# Designing a Small Binder for an EthD Domain from Frankia

Some protein surfaces ask for several chemistries at once. The site here, on an EthD domain-containing protein from the bacterium Frankia, is built mostly from helices. It offers broad tryptophan and tyrosine rings, acidic side chains that favor positive or hydrogen-bonding partners, and glycines where only backbone is available. A binder must cover the greasy parts without burying charge unpaired.

None of the proteins below was made or tested: every structure is a model, and every effect on binding is a prediction.

Target, EthD domain-containing protein: MEKVVFVAHQPGDTPSPSPADVEQLNQRLLGELPAERYLGISLQLEDRATTDRWQRRTEPVARRFAATLSVWVEAGEDTADAAALVDEVWPDHVTGVVTEAVVRWNGPRQVSATQPLPGHTVTALLYRPPSLTHDQLVRHWIDVHQPMSLRIHPARNYVRNVVARVLPAAGKPASDDPFSDTTQFDAISDEYFASLEDILDPSRFYGSDVSQTTWQQNATTIGDDVGLFLDGTRMAAAIMDEYLLRDFRAPRTPGVS

Starting design, a 63-residue minibinder: SEKDVLAIEPWLYIIAKMKYGGYAEVEIEELESESDDPDDYVFRLTVRAGGEEKTEIIPVNVN

Predicted structure:
């Protein structure tokens, strides 16, 4: 089983999709990605207004982190039909084959083309600073930052996606070193929260209903650590509405779709 | 809201640490806003690294 992630950006003035547009896209994904090859499908779409509120943005963002499409295929299967769909909707995308680790999963597994998961996912693109290698970023994340985040943040799910290889975009040359390209992320983090207040309220985000002194100290601890292993000049993060369209972990027996 | 204001400094600290590196010394100071909008805030970010110091004035609106 391989997880392939399409990471999409778009111009900041692109209109947000309507609920009808989202349903149409989800139905296309289900109809055009054969279930015998695509064992799982998850679509994340940026909640732009909430992301701007969360990040305290006062300026328009020219190139926005718009979406991720995750597909799970058997090893060695190509994803060209998924790539063609993504290219039609988001011509500005980067595709990675990732090593997924589900570190925590206490959230729901509701499959729906019309309803997102009831909570909210903070999805971040992680880029190494010039002083680190890919493997050094990954080691620090696993050994230091991940345990810290799991202790401090009230995330119901925590998923690591470490890039194993980047798939070439159409019209771009293949690289001998896929991690030498400054446009390539090293990893993708997914943290799922039961409510927006778990993200937006610092007394909840930096500790479940803790004192101001405690959450301020926790925020400082997180900030000091992210500065050791991440390049913030390239980091992108968004609050996502997540649609689970196929779940290879859910039963696929008759009467369960 | 008051929680939105309280979240400004921790967010600025995280962004600054990510931008300038984990060993950078970061100070954040709230300044008086000259705006008539009560939701407008102004902060001075001071970063010290490698014997150099940089400052940046950061306006924030919490609505």
């Amino acid at each position: 089983m391989e997880k392939v992630v399409f990471v999409a950006h778009q111009p900041g003035d692109t209109p947000s999709p309507s609920p009808a547009d989202v349903e149409q896209l989800n139905q296309r994904l289900l109809g055009e990605l054969p279930a015998e090859r695509y064992l799982g499908i998850s679509l994340q779409l940026e909640d732009r207004a909430t992301t701007d509120r969360w990040q305290r943005r006062t300026e328009p963002v020219a190139r926005r982190f718009a979406a991720t499409l995750s597909v799970w295929v058997e090893a060695g299967e190509d994803t060209a039909d998924a790539a063609a769909l993504v290219d039609e909707v988001w011509p500005d995308h980067v595709t990675g084959v990732v090593t997924e680790a589900v570190v925590r999963w206490n959230g729901p597994r509701q499959v729906s083309a019309t309803q997102p998961l009831p909570g909210h996912t903070v999805t971040a693109l992680l880029y190494r600073p010039p002083s680190l290698t890919h493997d050094q970023l990954v080691r620090h994340w696993i050994d230091v930052h991940q345990p810290m985040s799991l202790r401090i943040h009230p995330a119901r799910n925590y998923v690591r996606n470490v890039v194993a290889r980047v798939l070439p975009a159409a019209g771009k040359p293949a690289s001998d070193d896929p991690f030498s390209d400054t446009t390539q992320f090293d990893a993708i983090s997914d943290e799922y929260f039961a409510s927006l207040e778990d993200i937006l309220d610092p007394s909840r985000f930096y500790g479940s209903d803790v004192s101001q002194t405690t959450w301020q100290q926790n925020a400082t601890t997180i900030g000091d650590d992210v500065g050791l292993f991440l390049d913030g000049t390239r980091m992108a993060a968004a609050i996502m509405d997540e649609y689970l369209l196929r779940d290879f972990r859910a039963p696929r027996t008759p009467g369960v779709s | 809201s008051e929680k939105d204001v309280l979240a400004i400094e921790p967010w600025l600290y995280i962004i600054a640490k990510m931008k300038y590196g984990g060993y950078a010394e970061v100070e954040i100071e709230e300044l008086e806003s000259e705006s008539d909008d009560p939701d407008d805030y102004v902060f001075r970010l001071t970063v010290r690294a490698g014997g150099e110091e940089k400052t940046e004035i950061i306006p924030v609106n919490v609505n």

The binder's first helix does most of the work. Leu6, Pro10, Trp11, Tyr13, Ile14, Lys17 and Met18 all face the target, and Gly22 and Tyr23 continue the contact in the loop that follows. Each mutant below is compared with the parent, the best design so far.

## 1. D4L and L6I

What happens when the start of the helix becomes greasier and one leucine changes shape? Asp4 only grazes target Arg56, while Leu6 packs against target Gln212 and Trp215. The double mutant is predicted to weaken binding greatly, so the parent stays. The model no longer settles on a binding pose, leaving no new contacts to read. Losing a negative charge near Arg56 may contribute, but the pair cannot be separated.

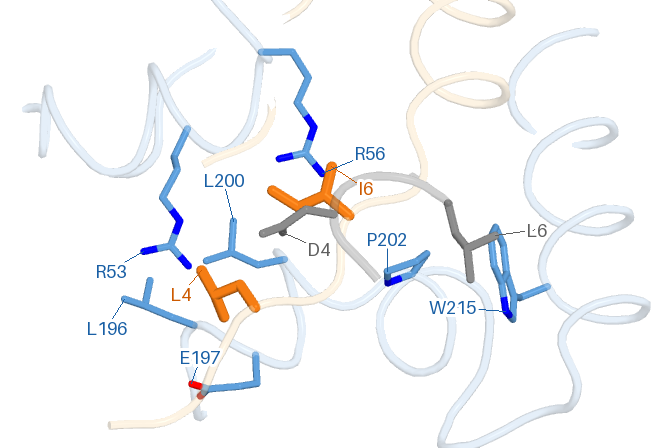
D4L and L6I laid onto the parent's pose, with the old side chains in gray, the new ones in orange and target residues, including Arg56 and Trp215, in blue. In every panel, a dashed line is a polar contact in that particular model; the text counts only contacts that most of the models share.

## 2. P10Y and Y13N

Can the helix gain a ring at position 10 while giving one up at 13? Pro10 rests on target Trp215; Tyr13 packs on target Thr220 and Asp224 and hydrogen-bonds to Asp224. Together the replacements are predicted to be strongly deleterious, and the parent is kept. No reliable pose emerges. Asparagine is polar but has no ring, so it probably cannot replace all that tyrosine offers.

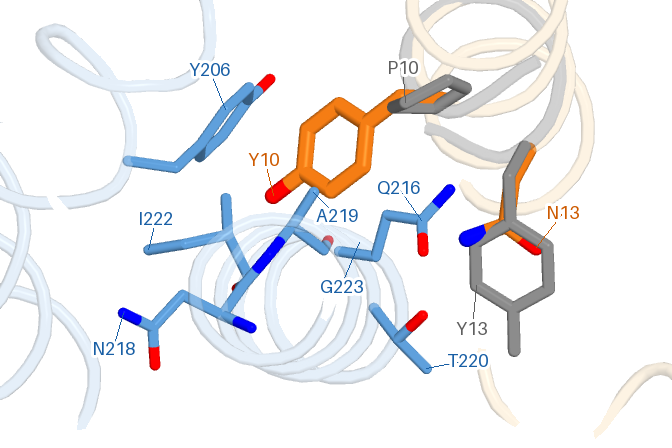
P10Y and Y13N laid onto the parent's pose, near target Thr220 and Gly223.

## 3. W11T and G22F

Does the site need a large ring in the helix, or would one serve better in the loop? Trp11 packs on target Trp54, Gln55 and Arg56, and its side chain hydrogen-bonds to the backbone of Gln55. Gly22 pairs backbone to backbone with target Gly227. The mutant falls far behind in the prediction and is dropped. Its placement on the target is uncertain. Threonine is much smaller than tryptophan, which likely costs contact area, though G22F could be equally to blame.

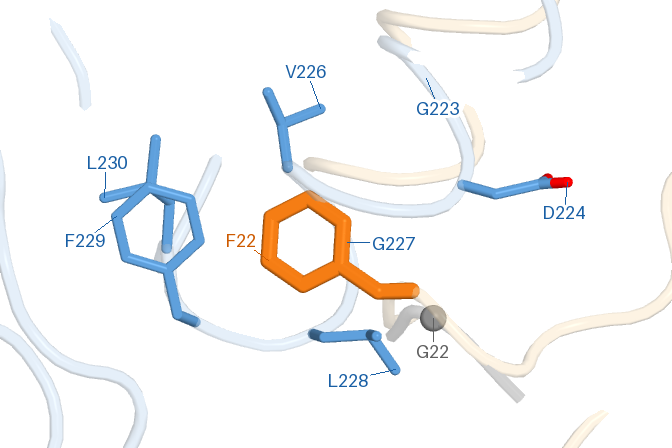
G22F laid onto the parent's pose, beside target Gly227 and Leu228.

## 4. I14R and M18Q

Would polar side chains suit the middle of the helix? Ile14 packs on target Tyr206 and Gly223. Met18 packs on target Val226, Gly232 and Met235, and its backbone hydrogen-bonds with that of Gly232. With both replaced, binding is predicted to be much weaker, and the parent carries on. The model finds no dependable pose. A plausible reason is that charge and polarity fit poorly where two hydrophobic side chains had packed.

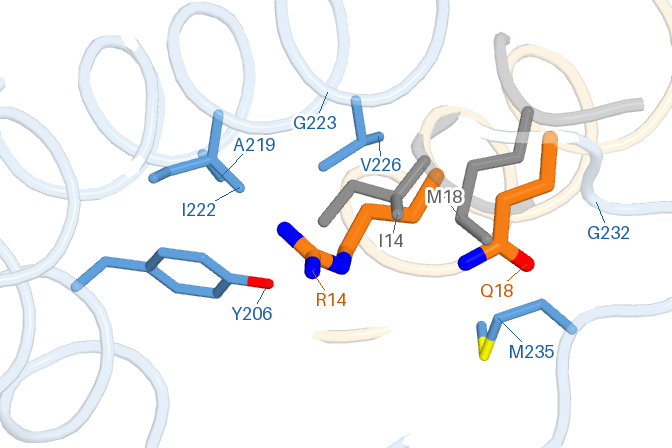
I14R and M18Q laid onto the parent's pose, near target Tyr206, Val226 and Met235.

## 5. K3Y and Y13E

Can a ring replace the lysine near the start of the helix while an acid replaces Tyr13? Lys3 packs on target Asp201, and Tyr13 has the Thr220 and Asp224 contacts described above. The combination is predicted to be severely deleterious and goes no further. Again the pose is lost. Glutamate would bring negative charge toward the negative Asp224, a likely source of repulsion.

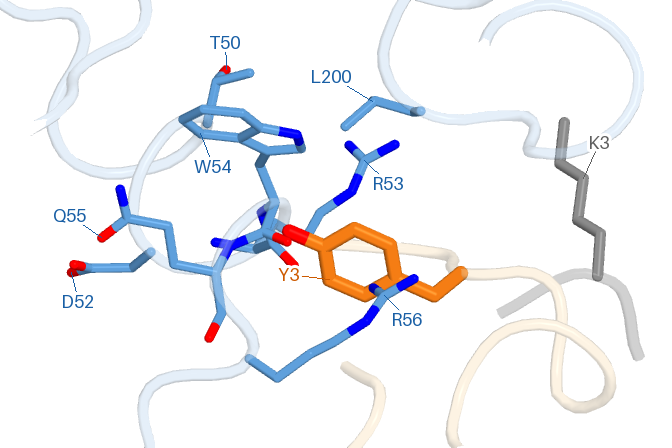
K3Y laid onto the parent's pose, with target Trp54, Arg56 and Leu200 among the residues shown.

## 6. P10A and D36P

What if position 10 shrinks, while a proline enters a distant loop? Pro10 packs on target Trp215; Asp36 has no steady contact with the target. This mutant is predicted to strengthen binding and becomes the new parent. Ala10 still packs on Trp215, while Pro36, like Asp36, makes no steady contact. Lys3 stops packing on Asp201, though the new parent pairs the two through a salt bridge. Alanine is small and suits a helix better than proline does, which may help, but D36P could also be responsible.

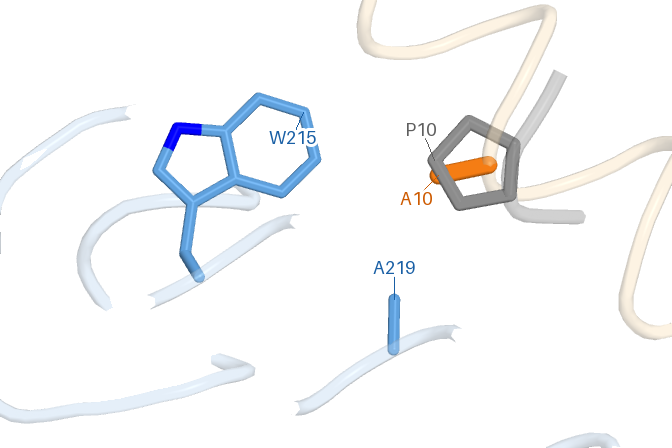
P10A beside target Trp215 and Ala219.

## 7. L6V and Y23N

Can two hydrophobic contacts be trimmed at once? Leu6 packs on target Gln212 and Trp215, and Tyr23, in the loop after the helix, packs on target Leu228. The mutant comes out behind in the prediction, so neither replacement is carried forward. Val6 keeps both contacts and adds Gln216, but Asn23 hardly reaches Leu228, and Lys3 loses its salt bridge with Asp201. Swapping an aromatic ring for a polar amide beside a leucine probably hurts.

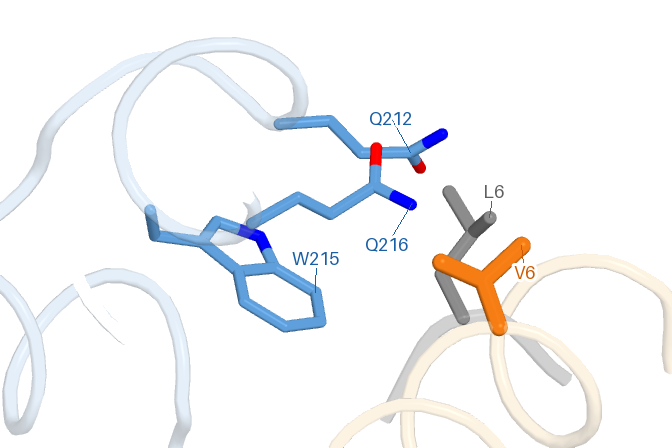
L6V beside target Gln212, Trp215 and Gln216.

## 8. L6V and V62T

How does the same valine fare with a different partner? Leu6 has the contacts just described, while Val62, near the binder's C-terminus, has no steady one. This pair is predicted to weaken binding by a wide margin, and the parent is unchanged. No trustworthy pose remains. The parent's contacts do not explain so large a drop.

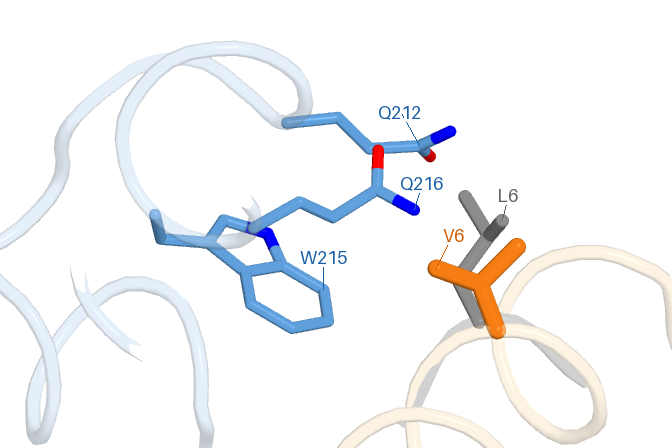
L6V near target Gln212, Trp215 and Gln216.

## 9. K17M and G22S

Can lysine's charge be traded for a neutral chain while the loop glycine gains a small side chain? Lys17 packs on target Gly223 and Asp224 and forms a salt bridge with Asp224; Gly22 keeps its backbone pairing with target Gly227. The mutant is predicted to be highly deleterious and is set aside. The model cannot place it with confidence. Methionine cannot form a salt bridge, so Asp224 probably loses a charged partner, but G22S may matter too.

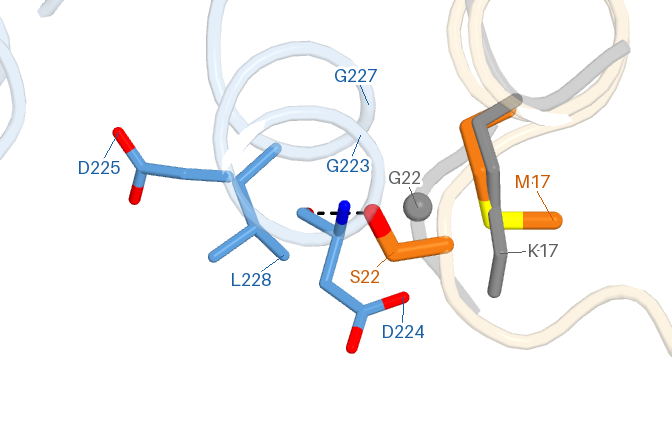
K17M and G22S near target Asp224 and Gly227.

## 10. K3E and L6Q

What if the helix start switches charge and its leucine turns polar? Lys3 forms a salt bridge with target Asp201, and Leu6 packs on Gln212 and Trp215. The prediction puts this mutant behind the parent, which stays in place. Its pose is unresolved. Glutamate shares Asp201's negative charge, so attraction likely gives way to repulsion.

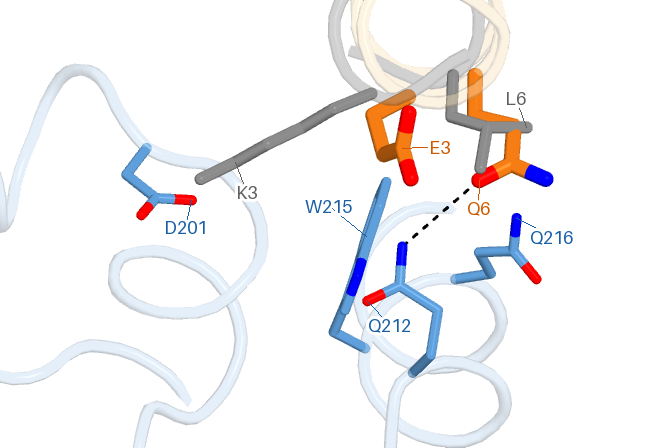
K3E and L6Q near target Asp201, Gln212 and Trp215.

## 11. Y13V and Y23A

Are both tyrosines needed as rings, or will smaller hydrophobic side chains do? Tyr13 packs on target Thr220 and hydrogen-bonds to Asp224; Tyr23 packs on target Leu228. Binding is predicted to weaken sharply, and the mutant is discarded. The pose becomes unreliable. Valine cannot make tyrosine's side-chain hydrogen bond, and both replacements give up aromatic surface.

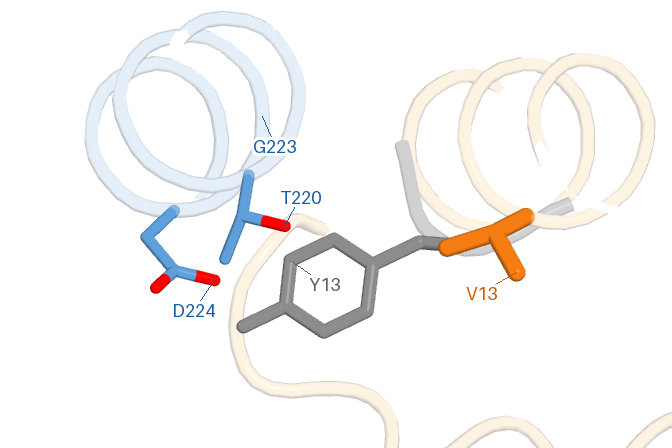
Y13V near target Thr220, Gly223 and Asp224.

## 12. L6V and I14V

Can the helix be slimmed at two hydrophobic positions? Leu6 packs on target Gln212 and Trp215, and Ile14 on target Tyr206 and Gly223. This double mutant is predicted to be beneficial and becomes the parent. Val6 touches Gln212, Trp215 and Gln216; Val14 keeps Gly223 but gives up Tyr206, and Lys3 loses its salt bridge with Asp201. Valine stays hydrophobic while taking less room, which may ease the fit, though the gain belongs to the pair.

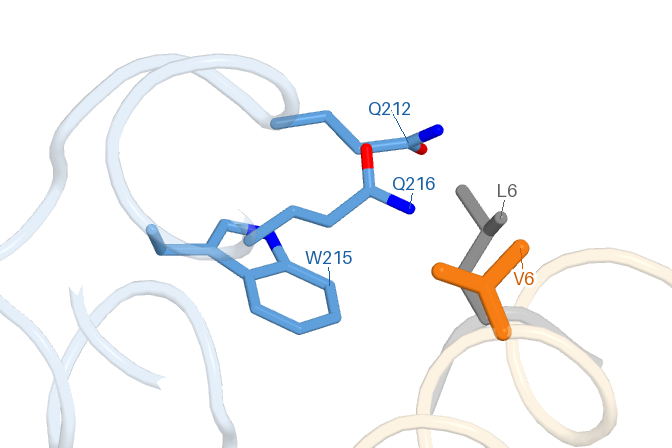
L6V beside target Gln212, Trp215 and Gln216.

## 13. Y13R and D40S

Could a positive charge answer Asp224 better than tyrosine does? Tyr13 packs on target Thr220 and Asp224 and hydrogen-bonds to Asp224. Asp40, on the second strand, has no steady target contact. The mutant trails the parent badly in the prediction and is not kept. No confident placement survives. Opposite charge alone evidently does not rescue this pair, perhaps because the aromatic ring is gone.

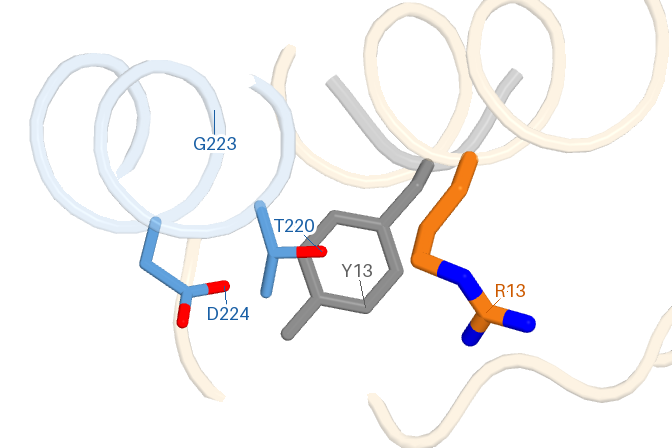
Y13R near target Thr220, Gly223 and Asp224.

## 14. K3E and Y13F

What if Tyr13 keeps its ring but loses its hydroxyl, while Lys3 becomes acidic? Lys3 now only brushes target Asp201, and Tyr13 keeps its contacts with Thr220 and Asp224. The result is predicted to be strongly deleterious, leaving the parent as it was. The pose is not resolved. Phenylalanine cannot hydrogen-bond to Asp224 through its side chain, a likely cost, with K3E a possible second one.

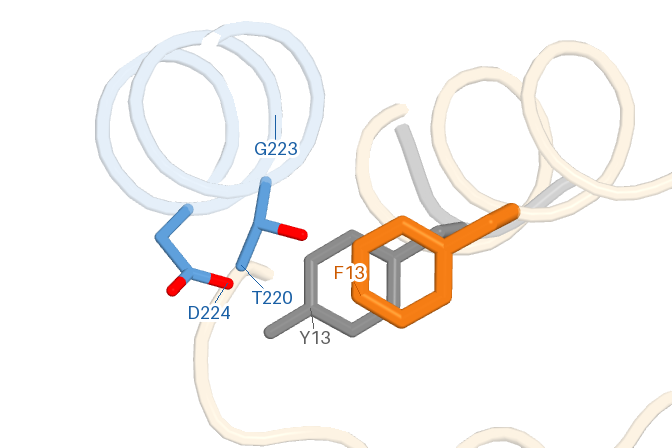
Y13F near target Thr220, Gly223 and Asp224.

## 15. G22K and N63D

Will the loop accept a long charged side chain while the last residue becomes acidic? Gly22 pairs through its backbone with target Gly227, and Asn63 lightly touches target Arg53. This mutant is predicted to bind far more weakly and is left behind. The model gives no firm pose. Lysine's bulk may disturb the close backbone pairing, but two changes were made.

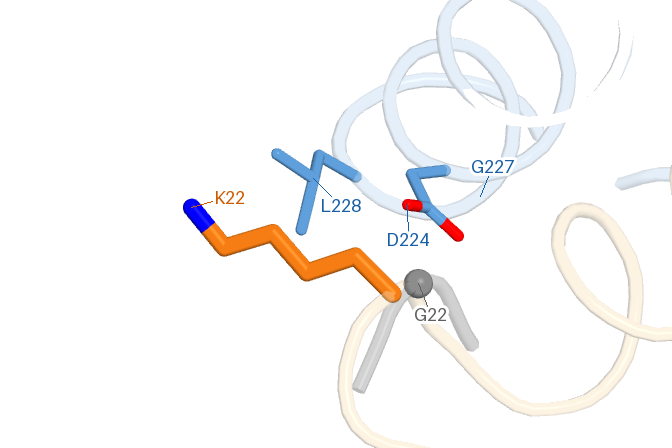
G22K laid onto the parent's pose, near target Asp224, Gly227 and Leu228.

## 16. I15R and N63D

What can two replacements do outside the main contacts? Ile15 lies in the helix without steady target contact, and Asn63 only skims target Arg53. The mutant is predicted to strengthen binding greatly and becomes the parent. Yet neither Arg15 nor Asp63 touches the target steadily, and Val60 stops packing on Arg56. The contacts do not explain the gain, nor show which replacement brings it.

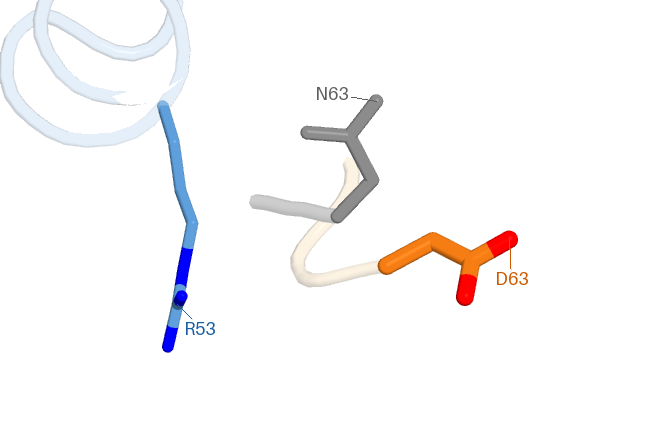
N63D near target Arg53.

## The final design

The last parent is the best design overall, predicted to bind far better than the start. It carries L6V, P10A, I14V, I15R, D36P and N63D.

Final design: SEKDVVAIEAWLYVRAKMKYGGYAEVEIEELESESPDPDDYVFRLTVRAGGEEKTEIIPVNVD

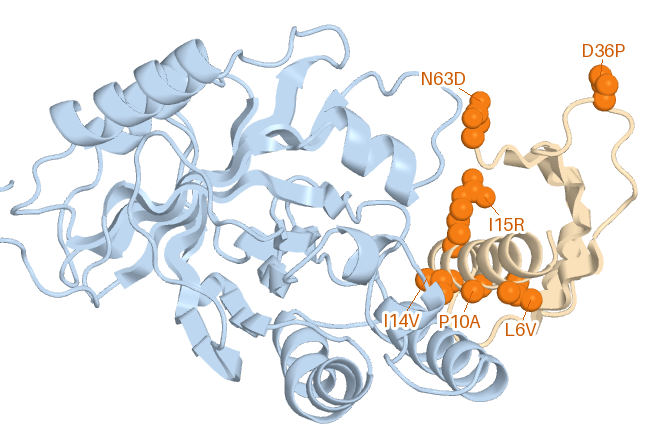
The whole final complex, with the target in pale blue, the binder in pale orange and the side chains changed from the start as orange spheres.

## What this target wants from a binder

The predictions favor a first helix that is hydrophobic, compact and selectively charged. Tyr13 is the firmest lesson: asparagine, glutamate, valine, arginine and phenylalanine all fare much worse there. Every one arrived with a partner, but the pattern suggests that ring and hydrogen bond to target Asp224 are needed together. Lys17 adds a positive charge for the same aspartate.

Against target Trp215, small side chains at positions 6 and 10 look suitable. Alanine at 10 and valine at 6 both appear in improved mutants, though valine also failed with other partners. Valine at 14 fits beside Gly223, whereas arginine there, tested with M18Q, did badly. Trp11 and Met18 are best kept large and hydrophobic, to cover target Gln55 and Arg56 and target Val226 and Met235.

Gly22 seems best left bare: phenylalanine, serine and lysine all came with large losses. N63D, lysine's partner, recurs in the best design, which shifts suspicion toward G22K without proving it. Tyr23 should probably stay aromatic against Leu228.

The main things to avoid are acids facing Asp201 or Asp224, polar replacements on the packed helix face, and side chains at Gly22. Finally, positions away from the interface deserve attention, since the largest predicted gain came from two of them for reasons the contacts do not reveal.